User: The target is a DUF3253 domain-containing protein from Salinicola, possibly a single domain of it, and the binder is a nanobody (VHH).

Target sequence: MASSTDPATLRRAILALAEARGPAKTFCPSEVARQLDDDWRPLMAPIRACSRELIREGCLRVLQRGRTLSPDAPWHGAIRLQAPAHRDG

Starting nanobody: QLQLVESGGGLVQPGGSLRLSCAASGFTFSSYAMAWVRQPHGKGLEYIATIFRSSSIKYYSDSVKGRFTISRDNAKNTLYLQMNSLKPEDTAMYYCARLNKYRPDSIDYKGQGTQVTVSS

The two are predicted to dock like this:
Amino acid sequence: MASSTDPATLRRAILALAEARGPAKTFCPSEVARQLDDDWRPLMAPIRACSRELIREGCLRVLQRGRTLSPDAPWHGAIRLQAPAHRDG
Amino acid sequence: QLQLVESGGGLVQPGGSLRLSCAASGFTFSSYAMAWVRQPHGKGLEYIATIFRSSSIKYYSDSVKGRFTISRDNAKNTLYLQMNSLKPEDTAMYYCARLNKYRPDSIDYKGQGTQVTVSS
């Protein structure tokens, strides 16, 4: 039984960083990778893939040069991640 | 000789508080994401709180968010869990865990655990 199968550590790391930075700040996917390992570069592709899923779920936003990008479009070049806009209180 | 030693568990009434500690040794503590996981009797492991290499980056399961606070002191190689507003559903063995970055269903190392029992 895979009952101890936890959501991927990558998902938790992305969500934790998004929450810590808040909806007013952006962060680079490499910041997530570095929270897991000094040898962070192999984590970049998995983190980008997991980020697309989280964006589709409404849990994250992706930006490039100040513009919000679609999770379904190609992402060319460096991107920034951000927590979704906070709900009105 | 890698070790994680949990302490601070015990019997407490509903609504009470406990603070768990985990003393780590045998590895570079500050280089690892760490977690508290719990196992109610006869059930599987549940991740409840994760703290990443930066002491301010944290994740909580919905079952404990707002009630529990994870923290770490990298200078003392110690992980903490402050548990407030405890409920009978929080009764479990609590383990300090060092996380595996690439295998989501595995933990690199888990301590022996400390029992928390919330009961009238």
């Amino acid at each position: 039984m895979a009952s101890s199968t936890d959501p991927a550590t990558l998902r938790r790391a992305i969500l934790a960083l998004a929450e810590a930075r808040g909806p007013a700040k952006t962060f680079c996917p490499s910041e997530v990778a570095r929270q897991l390992d000094d040898d962070w570069r192999p984590l970049m592709a998995p983190i980008r893939a997991c980020s697309r899923e989280l964006i589709r779920e409404g849990c994250l936003r992706v930006l490039q040069r100040g513009r919000t990008l679609s999770p379904d479009a190609p992402w060319h070049g460096a991107i920034r991640l951000q927590a979704p806009a906070h709900r009105d209180g | 000789q890698l070790q994680l030693v949990e302490s601070g568990g015990g019997l407490v009434q509903p609504g009470g508080s406990l603070r768990l500690s985990c003393a780590a040794s045998g590895f570079t503590f500050s280089s690892y994401a760490m977690a508290w996981v719990r196992q109610p009797h006869g059930k599987g492991l549940e991740y409840i709180a994760t703290i990443f290499r930066s002491s301010s980056i944290k994740y909580y399961s919905d079952s404990v968010k707002g009630r529990f606070t994870i923290s770490r002191d990298n200078a003392k190689n110690t992980l903490y869990l402050q548990m407030n507003s405890l409920k009978p559903e929080d009764t479990a063995m609590y383990y300090c865990a060092r996380l595996n970055k690439y295998r989501p269903d595995s933990i690199d190392y888990k301590g022996q655990g400390t029992q928390v029992t919330v009961s009238s």

How does this design sit on the target?

Model: It has no reliably predicted placement, so no contacts can be assigned to it. All structures and binding effects here are computed, and none should be taken as an experimental result. Residues are numbered sequentially along each chain, not by an antibody scheme. Replacements are always in the binder, and each design is compared with its parent, the best design up to that point.

User: What does S56D do?

Model: S56D is expected to help, and this design becomes the parent. The nanobody now takes up a defined position on the target. Its new Asp56 makes no consistent contact there, however, so the contacts do not explain the gain.

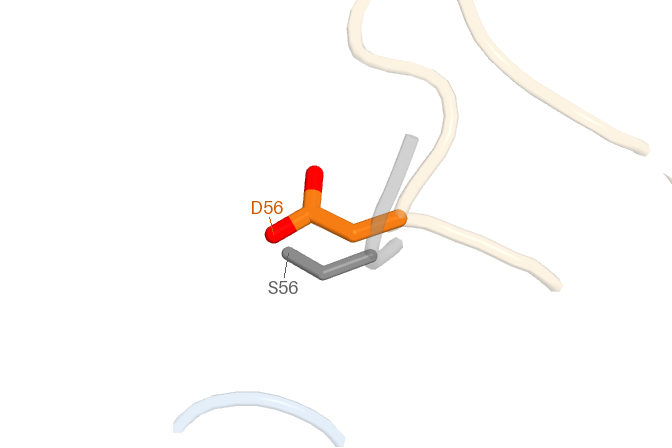
S56D is shown with the old side chain in gray and the new in orange; target residues are blue in close-ups, but none is near enough to appear here. Dashes in these pictures mark polar contacts in a single prediction; the text goes by what most predictions agree on, which may be fewer bonds.

User: What about I57Q?

Model: I57Q is predicted to be very damaging, so the parent stays. The binder's Ile57 rests against Ala16 and Leu17 on a target helix, whereas with glutamine the nanobody can no longer be placed reliably. A polar amide probably suits this nonpolar patch poorly, since burying it costs hydrogen bonds to water.

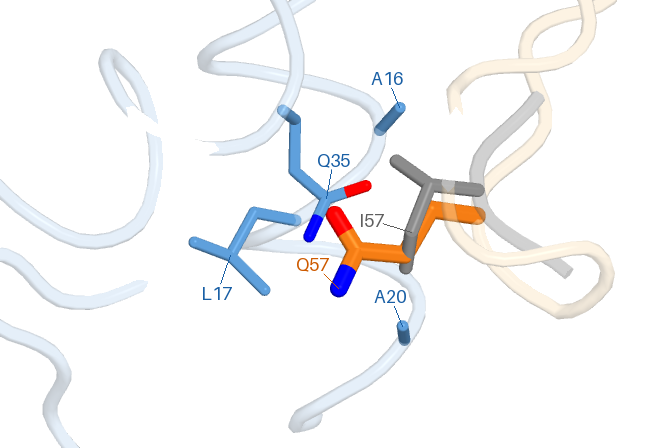
I57Q is shown beside target residues Ala16, Leu17, Ala20 and Gln35.

User: How do R53K and L99A fare together?

Model: Predicted affinity is much lower, and neither is kept. In the parent, binder Arg53 hydrogen-bonds with the target's Arg34 backbone and Gln35, lies along Gln35, Leu36 and Asp37, and forms a salt bridge with Asp38. Binder Leu99 only grazes target Thr9 and Arg12. The new design has no settled position. Arg53 has more to lose, but this pair cannot separate the two effects.

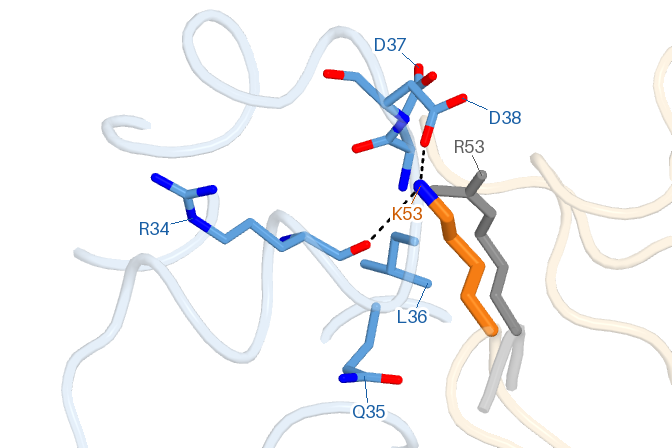
R53K is shown with the target stretch from Arg34 to Asp38.

User: And I57V, R103N and P104L in one design?

Model: The combination is predicted to be advantageous, and all three pass into the parent. Binder Val57 keeps the contact with target Ala16 and Leu17 and adds Gln35. Binder Asn103 meets target Asp6, where arginine had no steady partner. Binder Leu104, like the proline, touches target Thr9 and hydrogen-bonds to it through its own backbone, but gives up target Leu10.

The nanobody also shifts. Its Tyr102 gains a backbone-to-backbone hydrogen bond with target Asp6, and its Asp105 forms a salt bridge with target Arg12 while nearing the like-charged Asp6. Its Tyr47 and Phe52 leave Arg12, and its Arg53 loses the backbone-to-backbone bond with Gln35. No single replacement can take the credit.

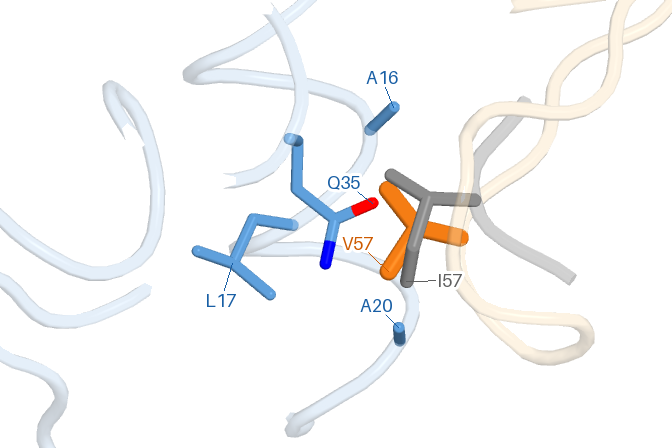
I57V is shown among target residues Ala16, Leu17, Ala20 and Gln35.

User: What happens with Y59N?

Model: Y59N is expected to hurt, so the binder keeps Tyr59. Its ring lies against target Arg12, while the shorter asparagine only brushes Arg12 and Ala16. The likely cost is the loss of a broad surface for the arginine to rest on.

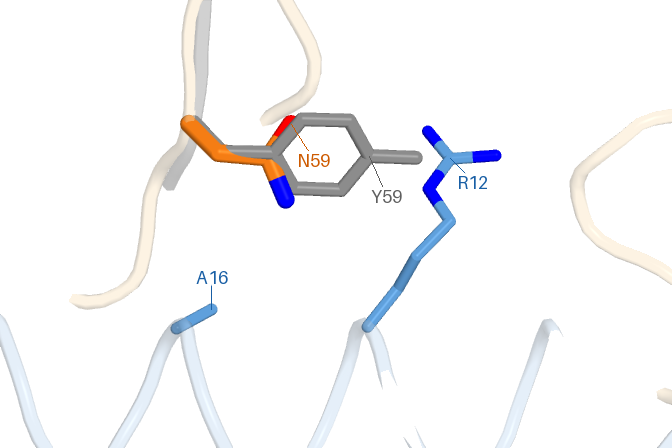
Y59N is shown next to target Arg12 and Ala16.

User: What does R53K do by itself?

Model: Alone, R53K is predicted to be very damaging, and it is dropped. Lysine keeps the hydrogen bonds to the target's Arg34 backbone and Gln35, the packing against Gln35 and the salt bridge with Asp38. Binder Tyr102 even gains a contact with target Ser3. The contacts therefore do not explain the loss. Perhaps arginine's flat guanidinium group holds these partners in a geometry that lysine's single amine cannot match.

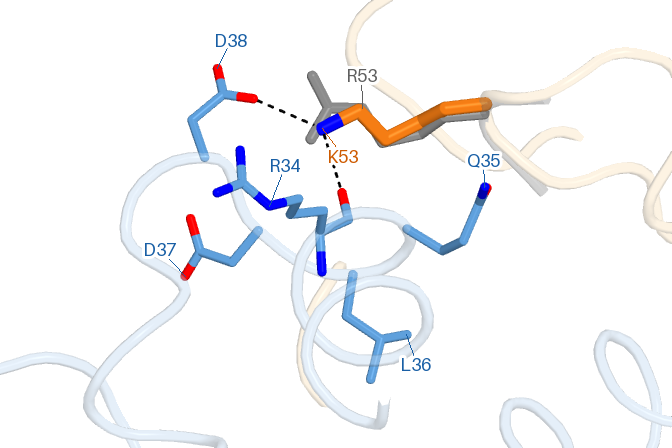
R53K is shown facing target Arg34, Gln35, Leu36, Asp37 and Asp38.

User: How about V57Q?

Model: Predicted affinity is far lower with V57Q, and valine stays. Binder Val57 sits against target Ala16, Leu17 and Gln35, but the glutamine design finds no dependable placement. Glutamine has now fared badly in place of both isoleucine and valine, which suggests that this patch needs a nonpolar partner.

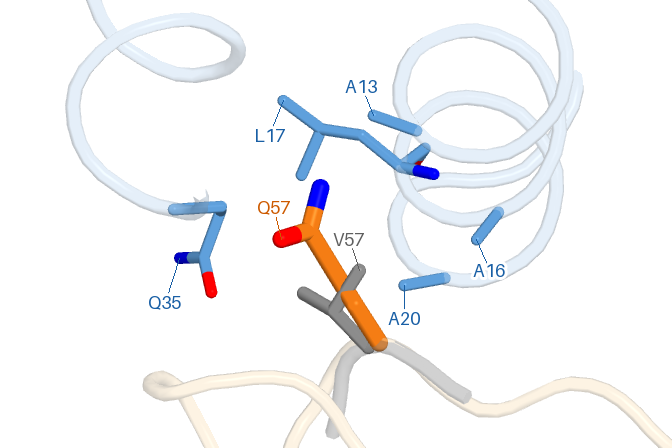
V57Q is laid onto the parent's pose, with target Ala13, Ala16, Leu17, Ala20 and Gln35.

User: What is the effect of N103L?

Model: N103L is expected to hurt and is not carried forward. Binder Asn103 touches target Asp6, whereas leucine finds no lasting partner. The nanobody shifts, bringing its Tyr47 and Phe52 against target Arg12 and its Arg53 against target Leu36. It loses the backbone bond from its Tyr102 to Asp6 and the salt bridge from its Asp105 to Arg12. A small polar residue may help hold this binder loop beside Asp6.

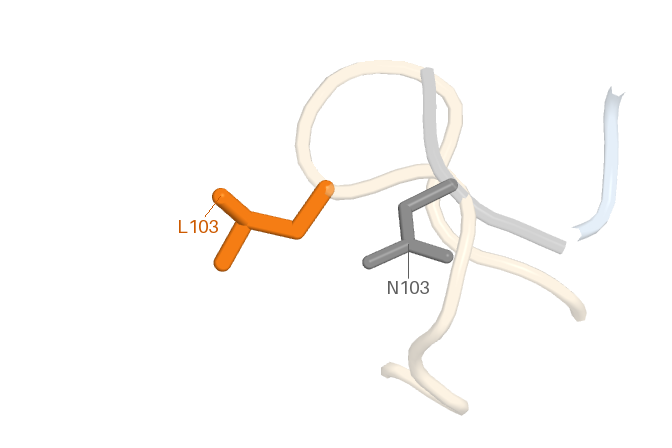
N103L is shown with the parent laid onto the new pose and no target residue near enough to draw.

User: What comes of R53M, N103R and D105T together?

Model: They are expected to hurt greatly, leaving the parent unchanged. The nanobody's placement becomes uncertain. The replacements remove the charges behind its salt bridges to target Asp38 and Arg12, along with the asparagine that meets target Asp6. Given the lysine result, losing binder Arg53 is a plausible cause, though it is not isolated here.

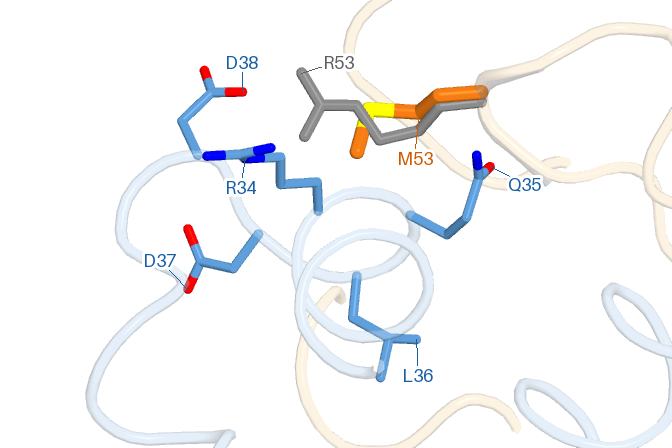
R53M is shown alongside target residues Arg34 through Asp38.

User: And D105S?

Model: D105S is predicted to be advantageous and joins the parent. Binder Asp105 had a salt bridge with target Arg12 but also lay close to the negative target Asp6. Serine makes no persistent contact with either. Relief from repulsion may outweigh the lost attraction, which is a reason to judge a salt bridge together with its neighbouring charges.

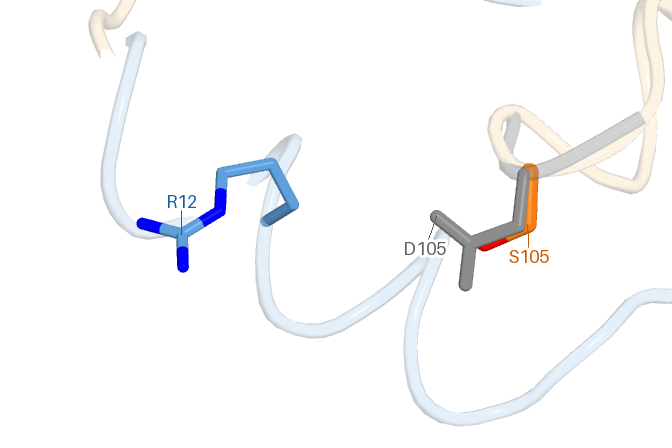
D105S is shown near target Arg12.

User: How does a design with S54Y and Y102L do?

Model: Its predicted affinity is much lower, so both are discarded. Binder Ser54 hydrogen-bonds to target Gln35 through backbone and side chain; tyrosine keeps the backbone bond but trades the other for packing. Binder Tyr102 touches target Thr5 and Asp37 and hydrogen-bonds to Asp37 and the Asp6 backbone. Leucine loses all of this and meets target Leu43, while binder Leu104 gains target Leu36. The new packing apparently cannot repay the lost hydrogen bonds, although either replacement could be responsible.

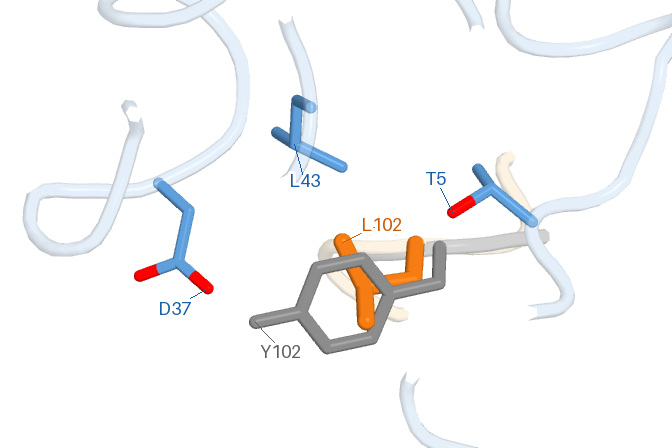
Y102L is shown with target Thr5, Asp37 and Leu43.

User: What about S54G, V57I and L104P?

Model: This set is predicted to be very damaging and is not kept. No clear binding position emerges. Glycine removes the binder hydroxyl that bonds to target Gln35, while the other two restore the starting residues facing target Ala16, Leu17 and Thr9. Since an earlier parent sat on the target with both of those, glycine is a natural suspect, but the reversions may also matter in this setting.

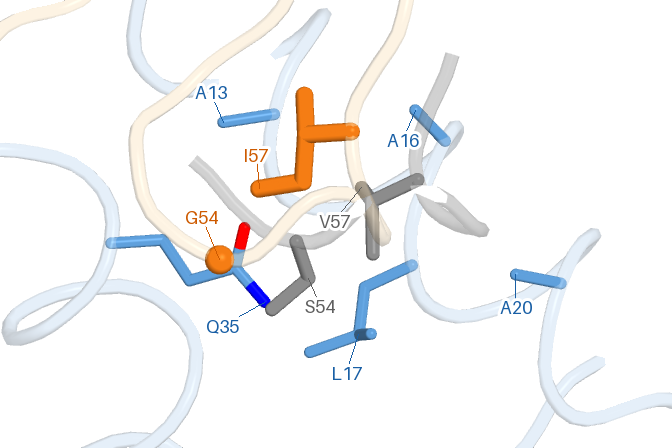
V57I and S54G are shown with target Ala13, Ala16, Leu17, Ala20 and Gln35.

User: What do F52I, S54T and Y102R do together?

Model: They are expected to hurt badly, and the parent stands. In the parent, binder Phe52 lies against target Ala13, Ala16, Gln35 and Leu36, binder Ser54 bonds to Gln35, and binder Tyr102 engages target Thr5, Asp6 and Asp37. The new design cannot be positioned with any certainty. Losing the ring at 52 or adding a branch at 54 might spoil the fit around Gln35, but the three effects are entangled.

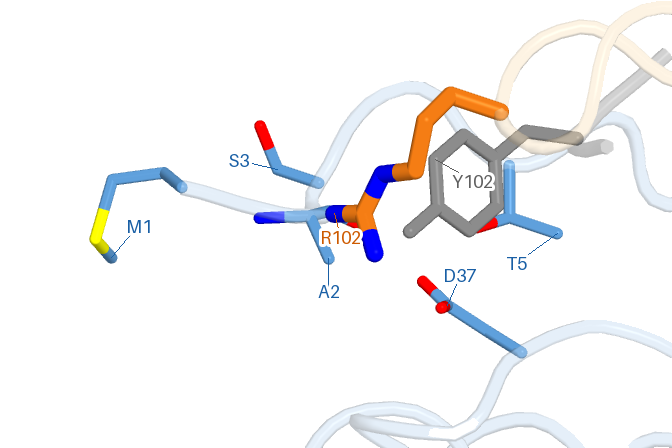
Y102R is laid onto the parent's pose, with target Met1, Ala2, Ser3, Thr5 and Asp37.

User: How does R53H fare?

Model: R53H gives far lower predicted affinity, so arginine remains. The nanobody loses its defined placement. Histidine is shorter and mostly uncharged at neutral pH, so it probably cannot span the target's Arg34 backbone and Asp38 as binder Arg53 does. Since lysine also fared badly, charge alone seems insufficient.

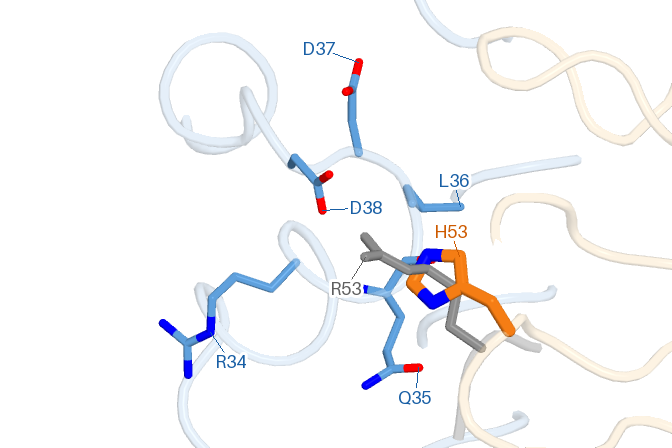
R53H is shown beside the target segment from Arg34 to Asp38.

User: What happens with A33I and Y102R?

Model: Predicted affinity is higher, and both enter the parent. Binder Ala33 had no regular contact, while isoleucine just reaches target Gln35 and Leu36. Binder Arg102 gives up tyrosine's interactions with target Asp37, keeps Thr5 and the Asp6 backbone bond, and now lies against target Ser3, hydrogen-bonding to its backbone. Binder Leu104 gains target Arg12, and binder Phe52 loses Leu36. Neither replacement is isolated, but arginine at 102 can evidently be accommodated, which points to F52I or S54T in the earlier trio.

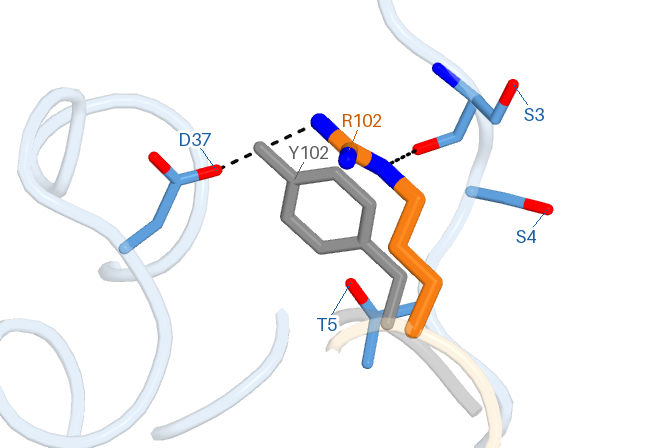
Y102R is shown with target Ser3, Ser4, Thr5 and Asp37.

User: And V57L with K101I?

Model: The pair is predicted to be highly damaging, and neither is retained. The nanobody has no trustworthy placement. Its Lys101 lay against target Asp37 and formed a salt bridge that isoleucine cannot make. Leucine at 57 stays nonpolar but branches differently from valine, and may fit target Ala16, Leu17 and Gln35 less well. Either could account for the loss.

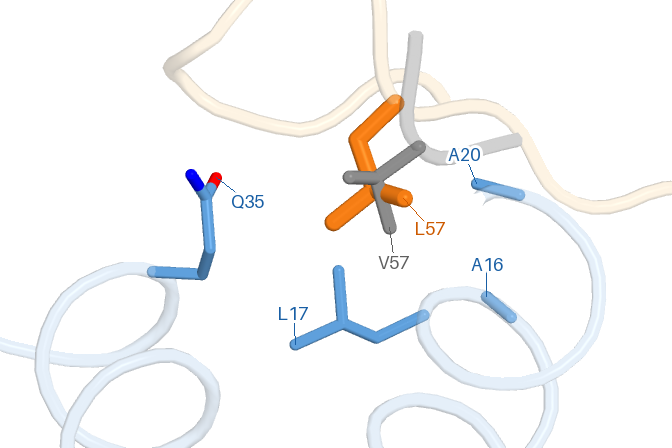
V57L is shown against target Ala16, Leu17, Ala20 and Gln35.

User: What does F52Y do?

Model: F52Y is expected to hurt, so phenylalanine stays. Both rings contact target Ala13, Ala16 and Gln35. Nearby, binder Ile33 settles against target Leu36, and binder Val57 loses Gln35. These small changes do not clearly explain the result, though the added hydroxyl may be awkward in a largely nonpolar site.

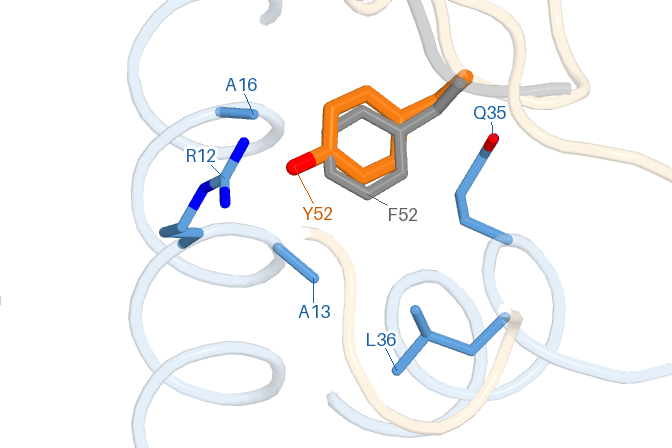
F52Y is shown among target Arg12, Ala13, Ala16, Gln35 and Leu36.

User: Which design is best overall?

Model: It is the one carrying A33I, S56D, I57V, Y102R, R103N, P104L and D105S. Its predicted affinity is far higher than the starting design's, and its interface is modelled with confidence.

Final sequence: QLQLVESGGGLVQPGGSLRLSCAASGFTFSSYIMAWVRQPHGKGLEYIATIFRSSDVKYYSDSVKGRFTISRDNAKNTLYLQMNSLKPEDTAMYYCARLNKRNLSSIDYKGQGTQVTVSS

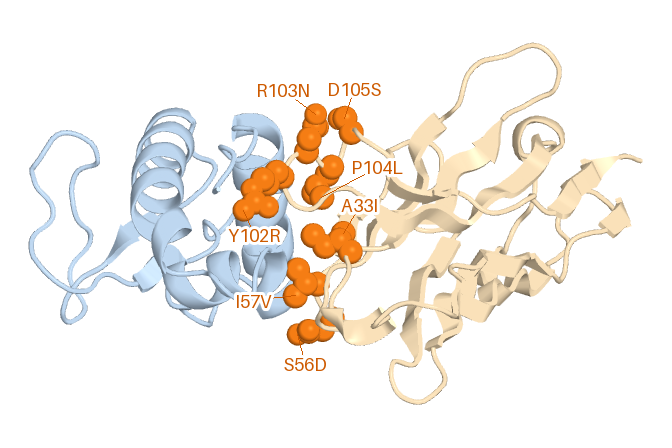
The whole final complex is shown with the target in pale blue, the binder in pale orange and the side chains that differ from the start as orange spheres.

User: What does this target want from a binder?

Model: The predictions favor a binder that grips the region around target Gln35. That means arginine at binder position 53, reaching the target's Arg34 backbone and Asp38, and probably serine at 54, bonding to Gln35. Beside them, phenylalanine at 52 and a compact nonpolar residue such as valine at 57 cover the target's helical patch of Ala13, Ala16 and Leu17. Tyrosine is preferred to asparagine at binder position 59.

A second binder loop completes the interface: Lys101 pairs with target Asp37, Arg102 bonds to the backbone of target Ser3 and Asp6, Asn103 meets Asp6, and Leu104 rests on target Thr9 and Arg12. Most evidence for these choices comes from combined replacements, so it is less certain. At binder position 105, neutral serine is favored over aspartate.

The predictions argue against replacing binder Arg53, even with lysine, and against glutamine at 57, a ring hydroxyl at 52, leucine at 103 or a negative charge close to target Asp6.